Tuning a minibinder against a bacterial CBS domain protein

The target is a bacterial CBS domain-containing protein, or possibly one domain of it, with this sequence: MKVKEVMRPRADVINADHTVEEAAKMMAKGDYGSLPVEREDKMVGMITDRDIVVRVVARGLDPADTKVSECMTEGINYCYDDDDVAVVGQSMISFKIRRMPVINRSKRLIGMLSLGDIANRAQNKNLSHDILSHVSH

Its binding site centers on a loop running from E74 to D83. Around this loop lie the hydrophobic M43 and I103, a helix bearing V87, S91 and F95, the charged E40 and K42, and a basic loop from R105 to R108.

The starting design is an 82-residue minibinder: DDDFELLGEGIKPLSDDGREFRRSELYRYRDDDDDDDDYFALDIDYKYRNDNGNEFPVQKFFYVFEDEEKAREKAREYGIDL

Here is the predicted structure of the unmutated complex.
């Protein structure tokens, strides 16, 4: 099973020059703790709710007046859409990554893979298998 | 891709038997649309090598920089000799 079969082909992203307040509002509305950060249609980092707490709130900075680029995490865990979902999912579990950007070979964002979506797909397969087993008997 | 130029690379063993290791590669990345800016991509690939010598991915991540000096500084943290 490939990542592209499980991923969401759209991802909420925030521009690096937008405010931390806007990032926080997107996280709240979407009920997630991280956002890919882009500039000129290229990924340049990730911003997390922890980044905001530690690097903005704890420092007494104003989220409405602080840019995402000033507090984002620059290293980006990623996968390709043709990667094996089982391999990527195991890596996400091992490193406690709940959401991972999916990119193409030019480092452009093409989707998001969540651990929840992987789990739901695996659960649905197991459920389908159980149903078929009961019917066959 | 034609737009990626390898500037440097490094390999670091992470286990005594060499089965776990990290490969690091620094690229210059050029956007063909306008050529206004160079970007730099630092690819970090954690791998496992089995008894047959086959390599398997464990974790991948990358950095993107617009500043060459920042990219080179980060690359040195990952063992790239520039």
């Amino acid at each position: 099973m490939k990542v592209k079969e499980v991923m969401r082909p759209r991802a909420d992203v925030i521009n690096a020059d937008h405010t931390v307040e806007e990032a926080a509002k997107m996280m709240a509305k979407g009920d997630y703790g991280s956002l890919p950060v882009e500039r000129e249609d290229k990924m340049v980092g990730m911003i997390t709710d922890r980044d905001i707490v530690v690097r903005v709130v704890a420092r007494g900075l104003d989220p409405a007046d602080t840019k995402v680029s000033e507090c984002m995490t620059e290293g980006i865990n990623y996968c390709y859409d043709d990667d094996d979902v089982a391999v990527v999912g195991q890596s996400m579990i091992s490193f406690k990554i709940r959401r991972m950007p999916v990119i193409n070979r030019s480092k452009r964002l093409i989707g998001m893979l969540s651990l929840g979506d992987i789990a739901n797909r695996a659960q649905n397969k197991n459920l389908s298998h159980d149903i078929l087993s009961h019917v066959s008997h | 891709d034609d737009d990626f130029e390898l500037l440097g690379e490094g390999i670091k063993p992470l286990s005594d038997d060499g089965r776990e290791f990290r490969r690091s590669e620094l690229y210059r990345y050029r956007d063909d649309d306008d050529d206004d800016d160079d970007y730099f991509a630092l690819d970090i690939d954690y791998k496992y090598r089995n008894d047959n010598g086959n390599e398997f991915p464990v974790q991948k991540f990358f950095y993107v920089f617009e500043d060459e000096e920042k990219a080179r500084e980060k690359a040195r943290e990952y063992g790239i000799d520039l």

The binder's fourth strand runs along the central loop, with its K60 and F62 forming backbone hydrogen bonds to target Y78 and I76. All structures and outcomes here are computed predictions, untested by experiment. Each mutant is built on, and compared with, the best design so far, called the working design.

The first mutant changes F to R at position 62, where the binder's ring rests against target I76, Y78, I103 and K107. It ranks lower and is set aside. No reliable bound structure emerges, but a charge probably sits poorly among these hydrophobic groups, especially beside a lysine.

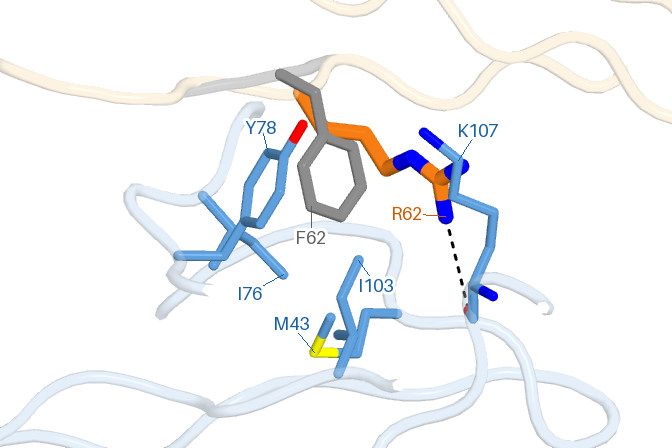
F to R at position 62, with the old side chain gray, the new one orange, and target M43, I76, Y78, I103 and K107 blue. The close-ups each come from a single predicted structure, whose polar contacts are dashed; the discussion ignores those that don't recur across predictions.

The next pairs Y to R at position 29 with Q to A at position 59. Binder Y29 touches target K42 and hydrogen-bonds to the S106 backbone, while Q59 lies against target F95. Predicted binding is about the same, so neither is kept. The arginine only grazes the basic loop, but alanine still reaches F95 and binder F62 picks up target M43, so gains may offset losses.

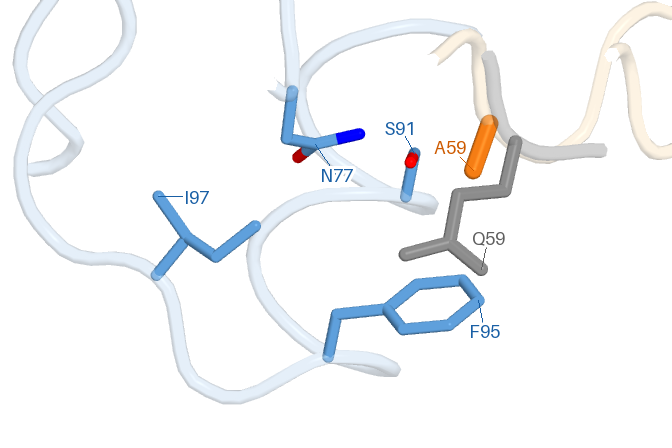
Q to A at position 59, with target N77, S91, F95 and I97.

K to L at position 60 replaces a lysine that lies along target Y78 and forms a salt bridge with D83. The mutation is computed to be unfavorable. The binder's placement becomes uncertain, plausibly because leucine can imitate the lysine's hydrocarbon stem but not its charged tip.

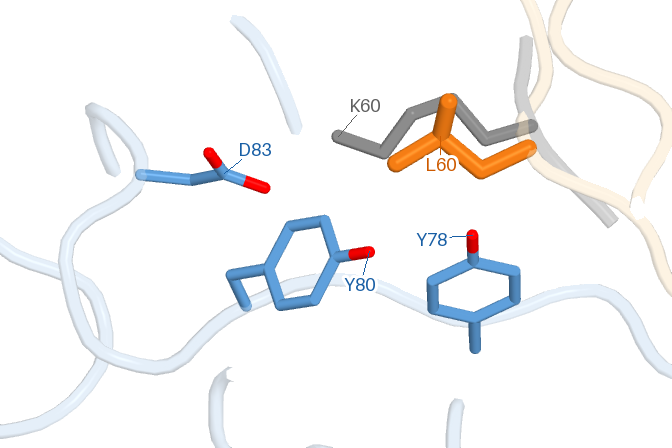
K to L at position 60, with target Y78, Y80 and D83.

Another mutant combines Y to L at position 39, K to I at 60, F to Y at 62 and Y to F at 63. Besides the two central residues, this alters Y39, which hydrogen-bonds to target E40 and touches K42, and Y63, which covers target E74 and G75. It is a far poorer predicted binder, with no dependable model of the complex. Losing the D83 salt bridge may contribute, though no mutation can be singled out.

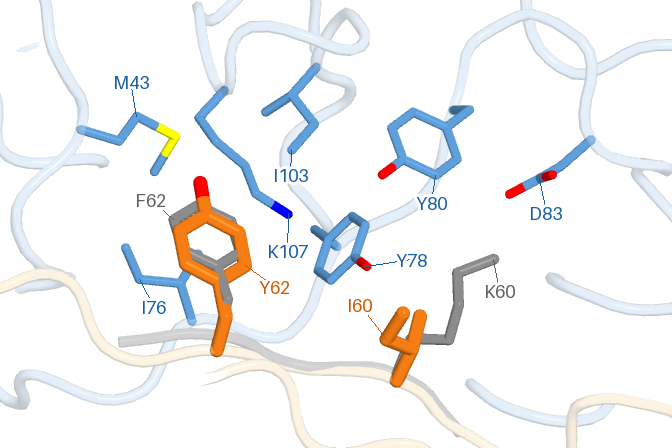
F to Y at position 62 and K to I at 60, overlaid on the working design's pose near target I76, Y78, D83 and I103.

F to D at position 4, Y to L at 29, Y to Q at 39 and K to M at 60 come together. Binder F4 only brushes target R105 to K107, both tyrosines touch target K42, and K60 pairs with D83. This mutant is predicted to bind worse and cannot be placed with confidence. Methionine, like leucine, offers D83 no charge, which may be part of the cost.

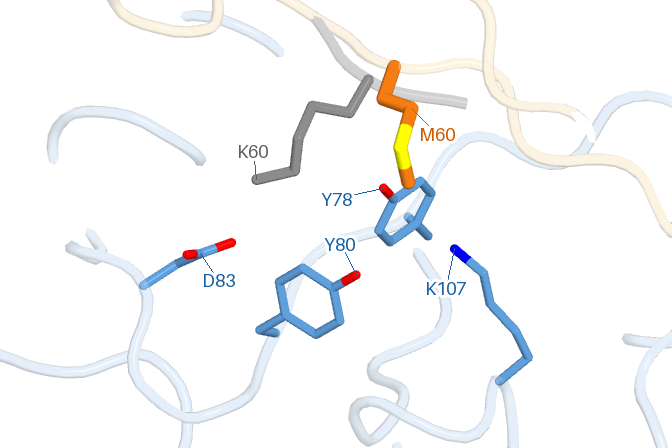
K to M at position 60, overlaid on the working design's pose near target Y78, Y80, D83 and K107.

F to M at position 4 changes only that first-strand ring at the fringe of the basic loop. The mutant ranks higher and becomes the working design. M4 itself makes no lasting target contact, but binder Y29 and Y39 gain hydrogen bonds to the backbones of target R105 and S106, and binder A41 meets K107. Meanwhile, target K42 loses its contacts with Y29 and D31, and target N77 its hydrogen bond to the K60 backbone. The benefit appears indirect: removing the ring may let the neighboring strands settle against the basic loop.

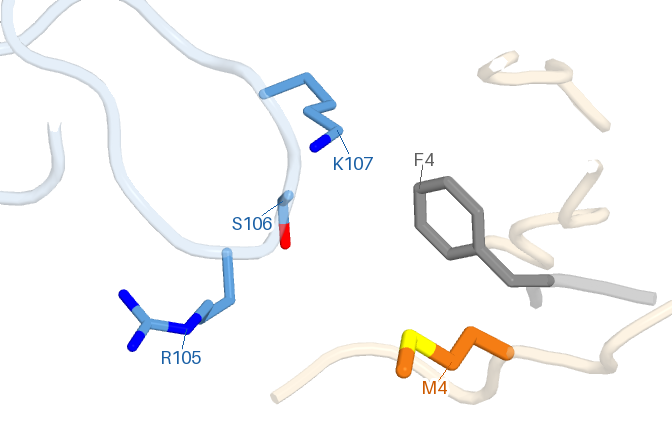
F to M at position 4, with target R105, S106 and K107.

With M4 in place, D to Q at position 43 alters the binder's salt-bridge partner for target K107. The ranking hardly moves, and D43 stays. Glutamine hydrogen-bonds to target Y78 and K107 and leans on Y78, while binder Y29 adds a hydrogen bond to K107. These contacts seem to compensate for the missing ion pair.

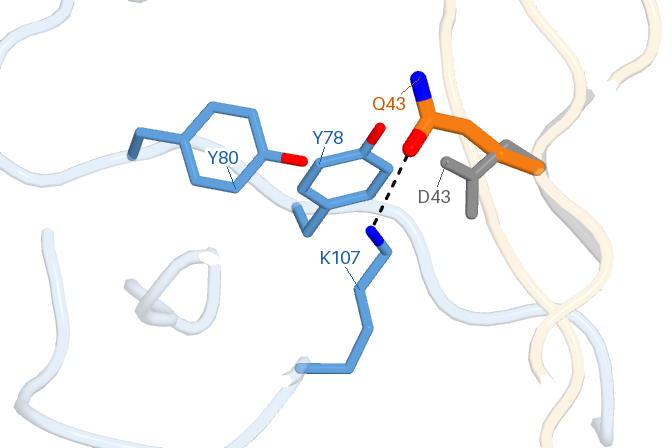
D to Q at position 43, with target Y78, Y80 and K107.

K to T at position 60 shortens the side chain that spans target Y78 and D83. The result is a poorer predicted binder. Threonine still touches Y78 and hydrogen-bonds to its backbone, but the salt bridge is gone. Taken with the leucine result, this suggests that reaching D83 with a positive charge matters.

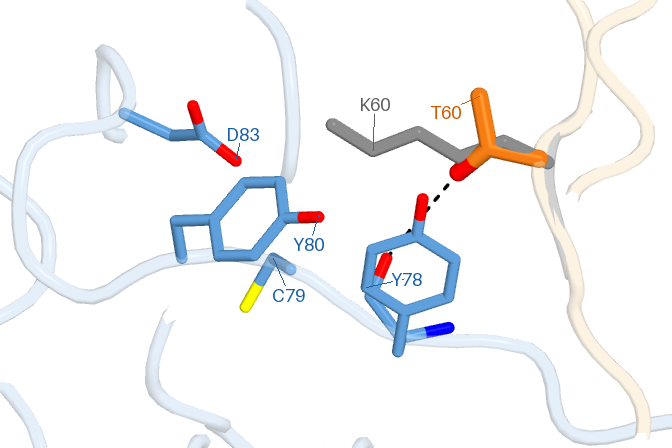
K to T at position 60, with target Y78, C79, Y80 and D83.

The next mutant carries D to H at position 2, K to Y at 60, F to I at 62 and V to H at 64. In the working design, D2 hydrogen-bonds to target S106, V64 touches target K42, and K60 and F62 hold the central loop. It ranks far lower and yields no trustworthy pose. The missing lysine is a likely contributor, but the other mutations cannot be judged separately.

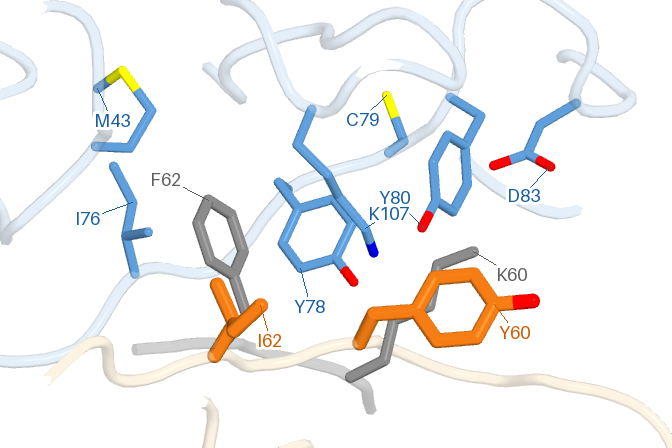
F to I at position 62 and K to Y at 60, near target M43, I76, Y78 and D83.

D to E at position 1 and D to N at 2 modify the binder's N terminus, where only D2 has a steady partner, target S106. The pair is computed to be neutral and is not adopted. E1 stays free and N2 keeps the hydrogen bond, which apparently needs no negative charge.

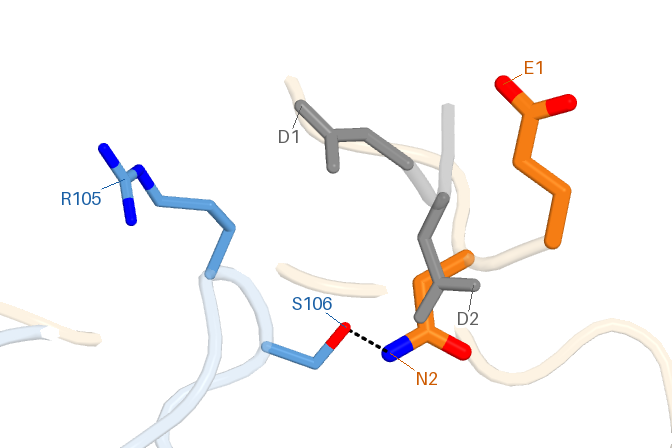
D to N at position 2 and D to E at 1, with target R105 and S106.

K to L at position 60, F to L at 62, V to D at 64 and E to D at 66 follow as a set. The original residues meet target D83, the patch around I76, K42 and the like-charged E40, respectively. Predicted binding is much worse, and the bound arrangement is unresolved. Leucine at 60 is already unfavorable alone, and the other mutations may add to the damage.

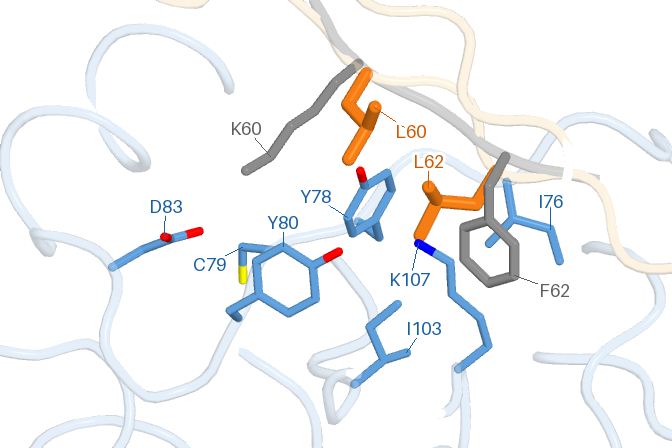
F to L at position 62 and K to L at 60, overlaid on the working design's pose near target I76, Y78, D83 and I103.

D to L at position 43 is joined by F to R at 61. Binder D43 pairs with target K107, and F61 lies across target G75, I76 and N77. The combination is computed to be strongly unfavorable, leaving no reliable contacts to inspect. Since glutamine is tolerated at 43, charge loss there seems an insufficient explanation. Losing polarity at 43, the ring at 61, or both could be responsible.

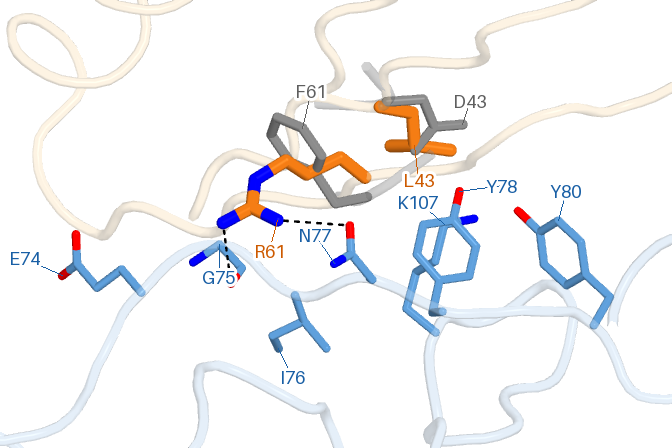
F to R at position 61 and D to L at 43, near target G75, I76, N77, Y78 and K107.

Q to R at position 59 comes with F to M at 62. Binder Q59 touches target F95 and hydrogen-bonds to N77, while F62 occupies the hydrophobic patch. This mutant is predicted to bind better, and both mutations enter the working design. The new residues keep the same partners. Binder K60 regains a backbone hydrogen bond with target Y78 and adds contact with Y80, although P57 eases away from target V87. Flexible, nonpolar methionine may let the strand seat more closely, but the credit belongs to the pair.

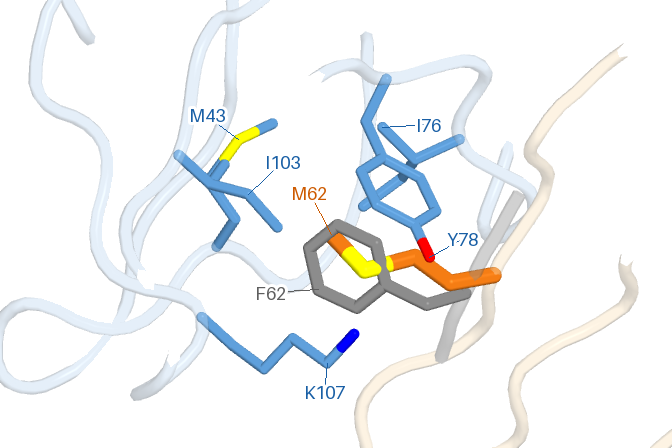
F to M at position 62, with target M43, I76, Y78, I103 and K107.

The following mutant has D to S at position 1, D to N at 2, P to I at 57 and F to Y at 65. Neither aspartate now has a stable target contact, and P57 and F65 merely skim target V87 and E74. It ranks higher, and all four are carried forward. Y65 rests against E74 and hydrogen-bonds to it, and binder V64 touches K42 again. S1 remains free, while N2 and I57 make only glancing contacts. The new hydroxyl is the most visible explanation, though it is not tested alone.

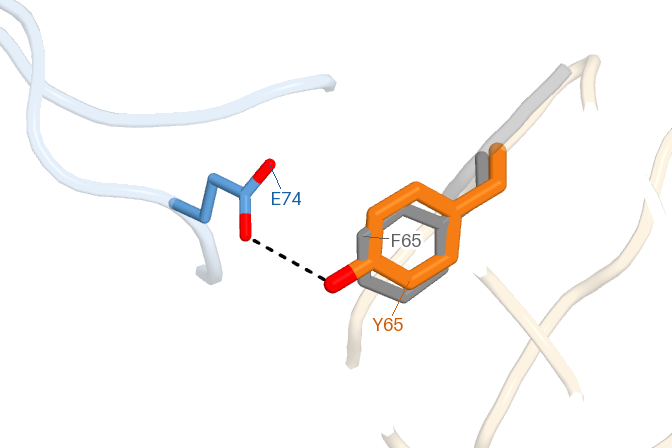
F to Y at position 65, with target E74.

M to Q at position 62 and V to R at 64 replace the methionine nestled among target M43, I76, Y78, I103 and K107 and the valine beside K42. The mutant is a much poorer predicted binder. Q62 keeps its backbone hydrogen bond but lies against Y78 alone, and binder Y29, Y39 and A41 lose contacts with the basic loop. Glutamine may be too polar for the patch, and R64, still touching K42, brings like charges together.

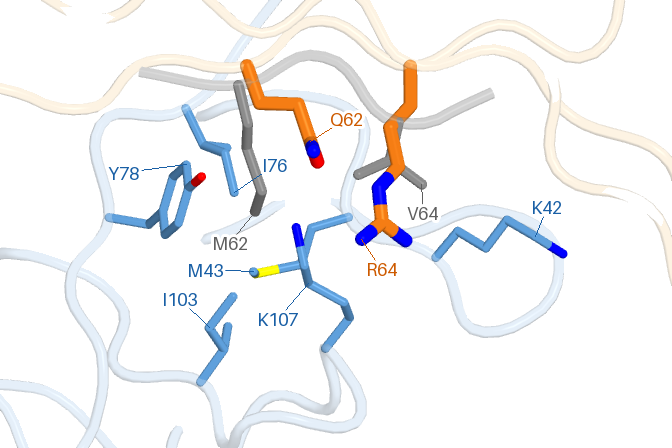
M to Q at position 62 and V to R at 64, with target K42, M43, I76, Y78, I103 and K107.

Another set comprises N to D at position 2, Y to F at 63, V to R at 64 and Y to F at 65. Binder N2 grazes target S106, Y63 covers E74 and G75, V64 meets K42, and Y65 hydrogen-bonds to E74. It ranks far lower. F63 keeps its contacts, but D2 has no steady partner, F65 loses the hydrogen bond, and R64 sits near the positive target K107. The same basic-loop contacts disappear as in the previous mutant, pointing to the shared arginine without proving it responsible.

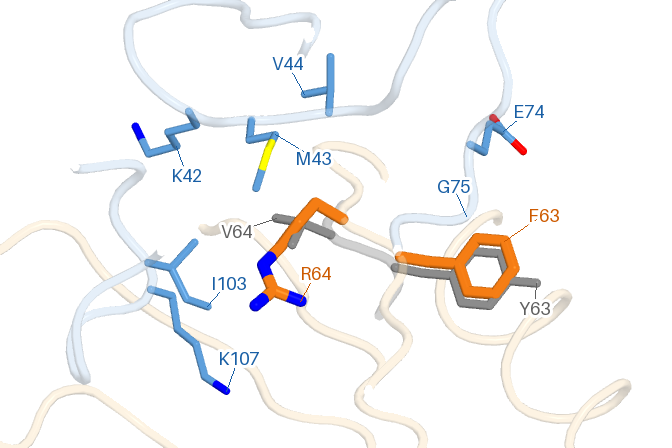
V to R at position 64 and Y to F at 63, near target K42, E74, G75 and K107.

D to L at position 45 and Y to L at 63 change an aspartate that scarcely reaches target Y78 and the ring over target E74 and G75. The mutant is predicted to bind worse and is dropped. Both leucines keep those contacts, and binder D43 even gains interactions with Y78, so the contacts do not explain the decline.

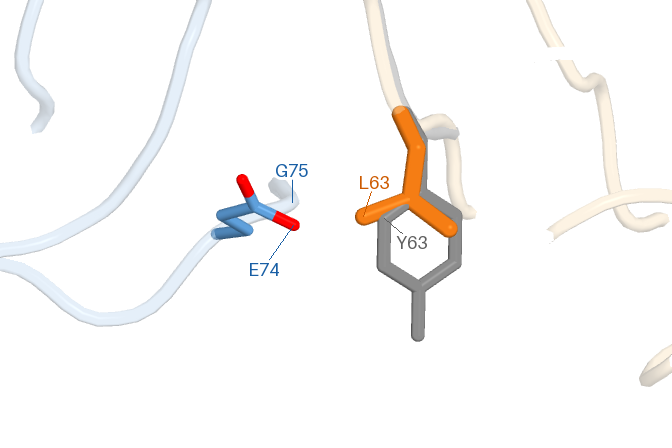
Y to L at position 63, with target E74 and G75.

The best design overall carries S1, N2, M4, I57, R59, M62 and Y65. It ranks far higher than the start and has a confidently predicted interface. Its sequence is: SNDMELLGEGIKPLSDDGREFRRSELYRYRDDDDDDDDYFALDIDYKYRNDNGNEFIVRKFMYVYEDEEKAREKAREYGIDL

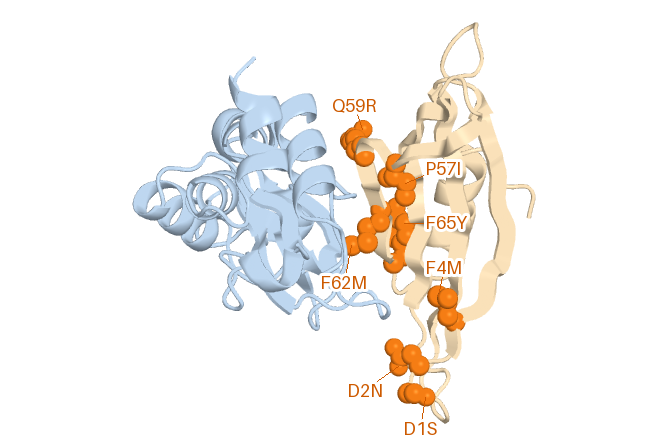
The final complex, with the target pale blue, the binder pale orange, and side chains that differ from the start as orange spheres.

Against this target, the predictions favor a binder strand that pairs with the backbone of target I76 and Y78. Binder position 60 does best with lysine, which reaches target D83, and position 62 with methionine or phenylalanine in the hydrophobic patch. On weaker evidence from combined mutations, they favor aromatic rings at 61 and 63, valine at 64, and a tyrosine at 65 that hydrogen-bonds to target E74.

Beside that strand, the better predicted binders hold Y29, Y39 and A41 against the target's basic loop, helped by methionine in place of phenylalanine at 4. Position 43 accepts either aspartate or glutamine as a partner for target K107, and positions 1, 2 and 59 tolerate variety. The predictions argue against an uncharged residue at 60 and arginine at 62, and probably against other polar side chains at 62 or a positive charge at 64, near target K42 and K107.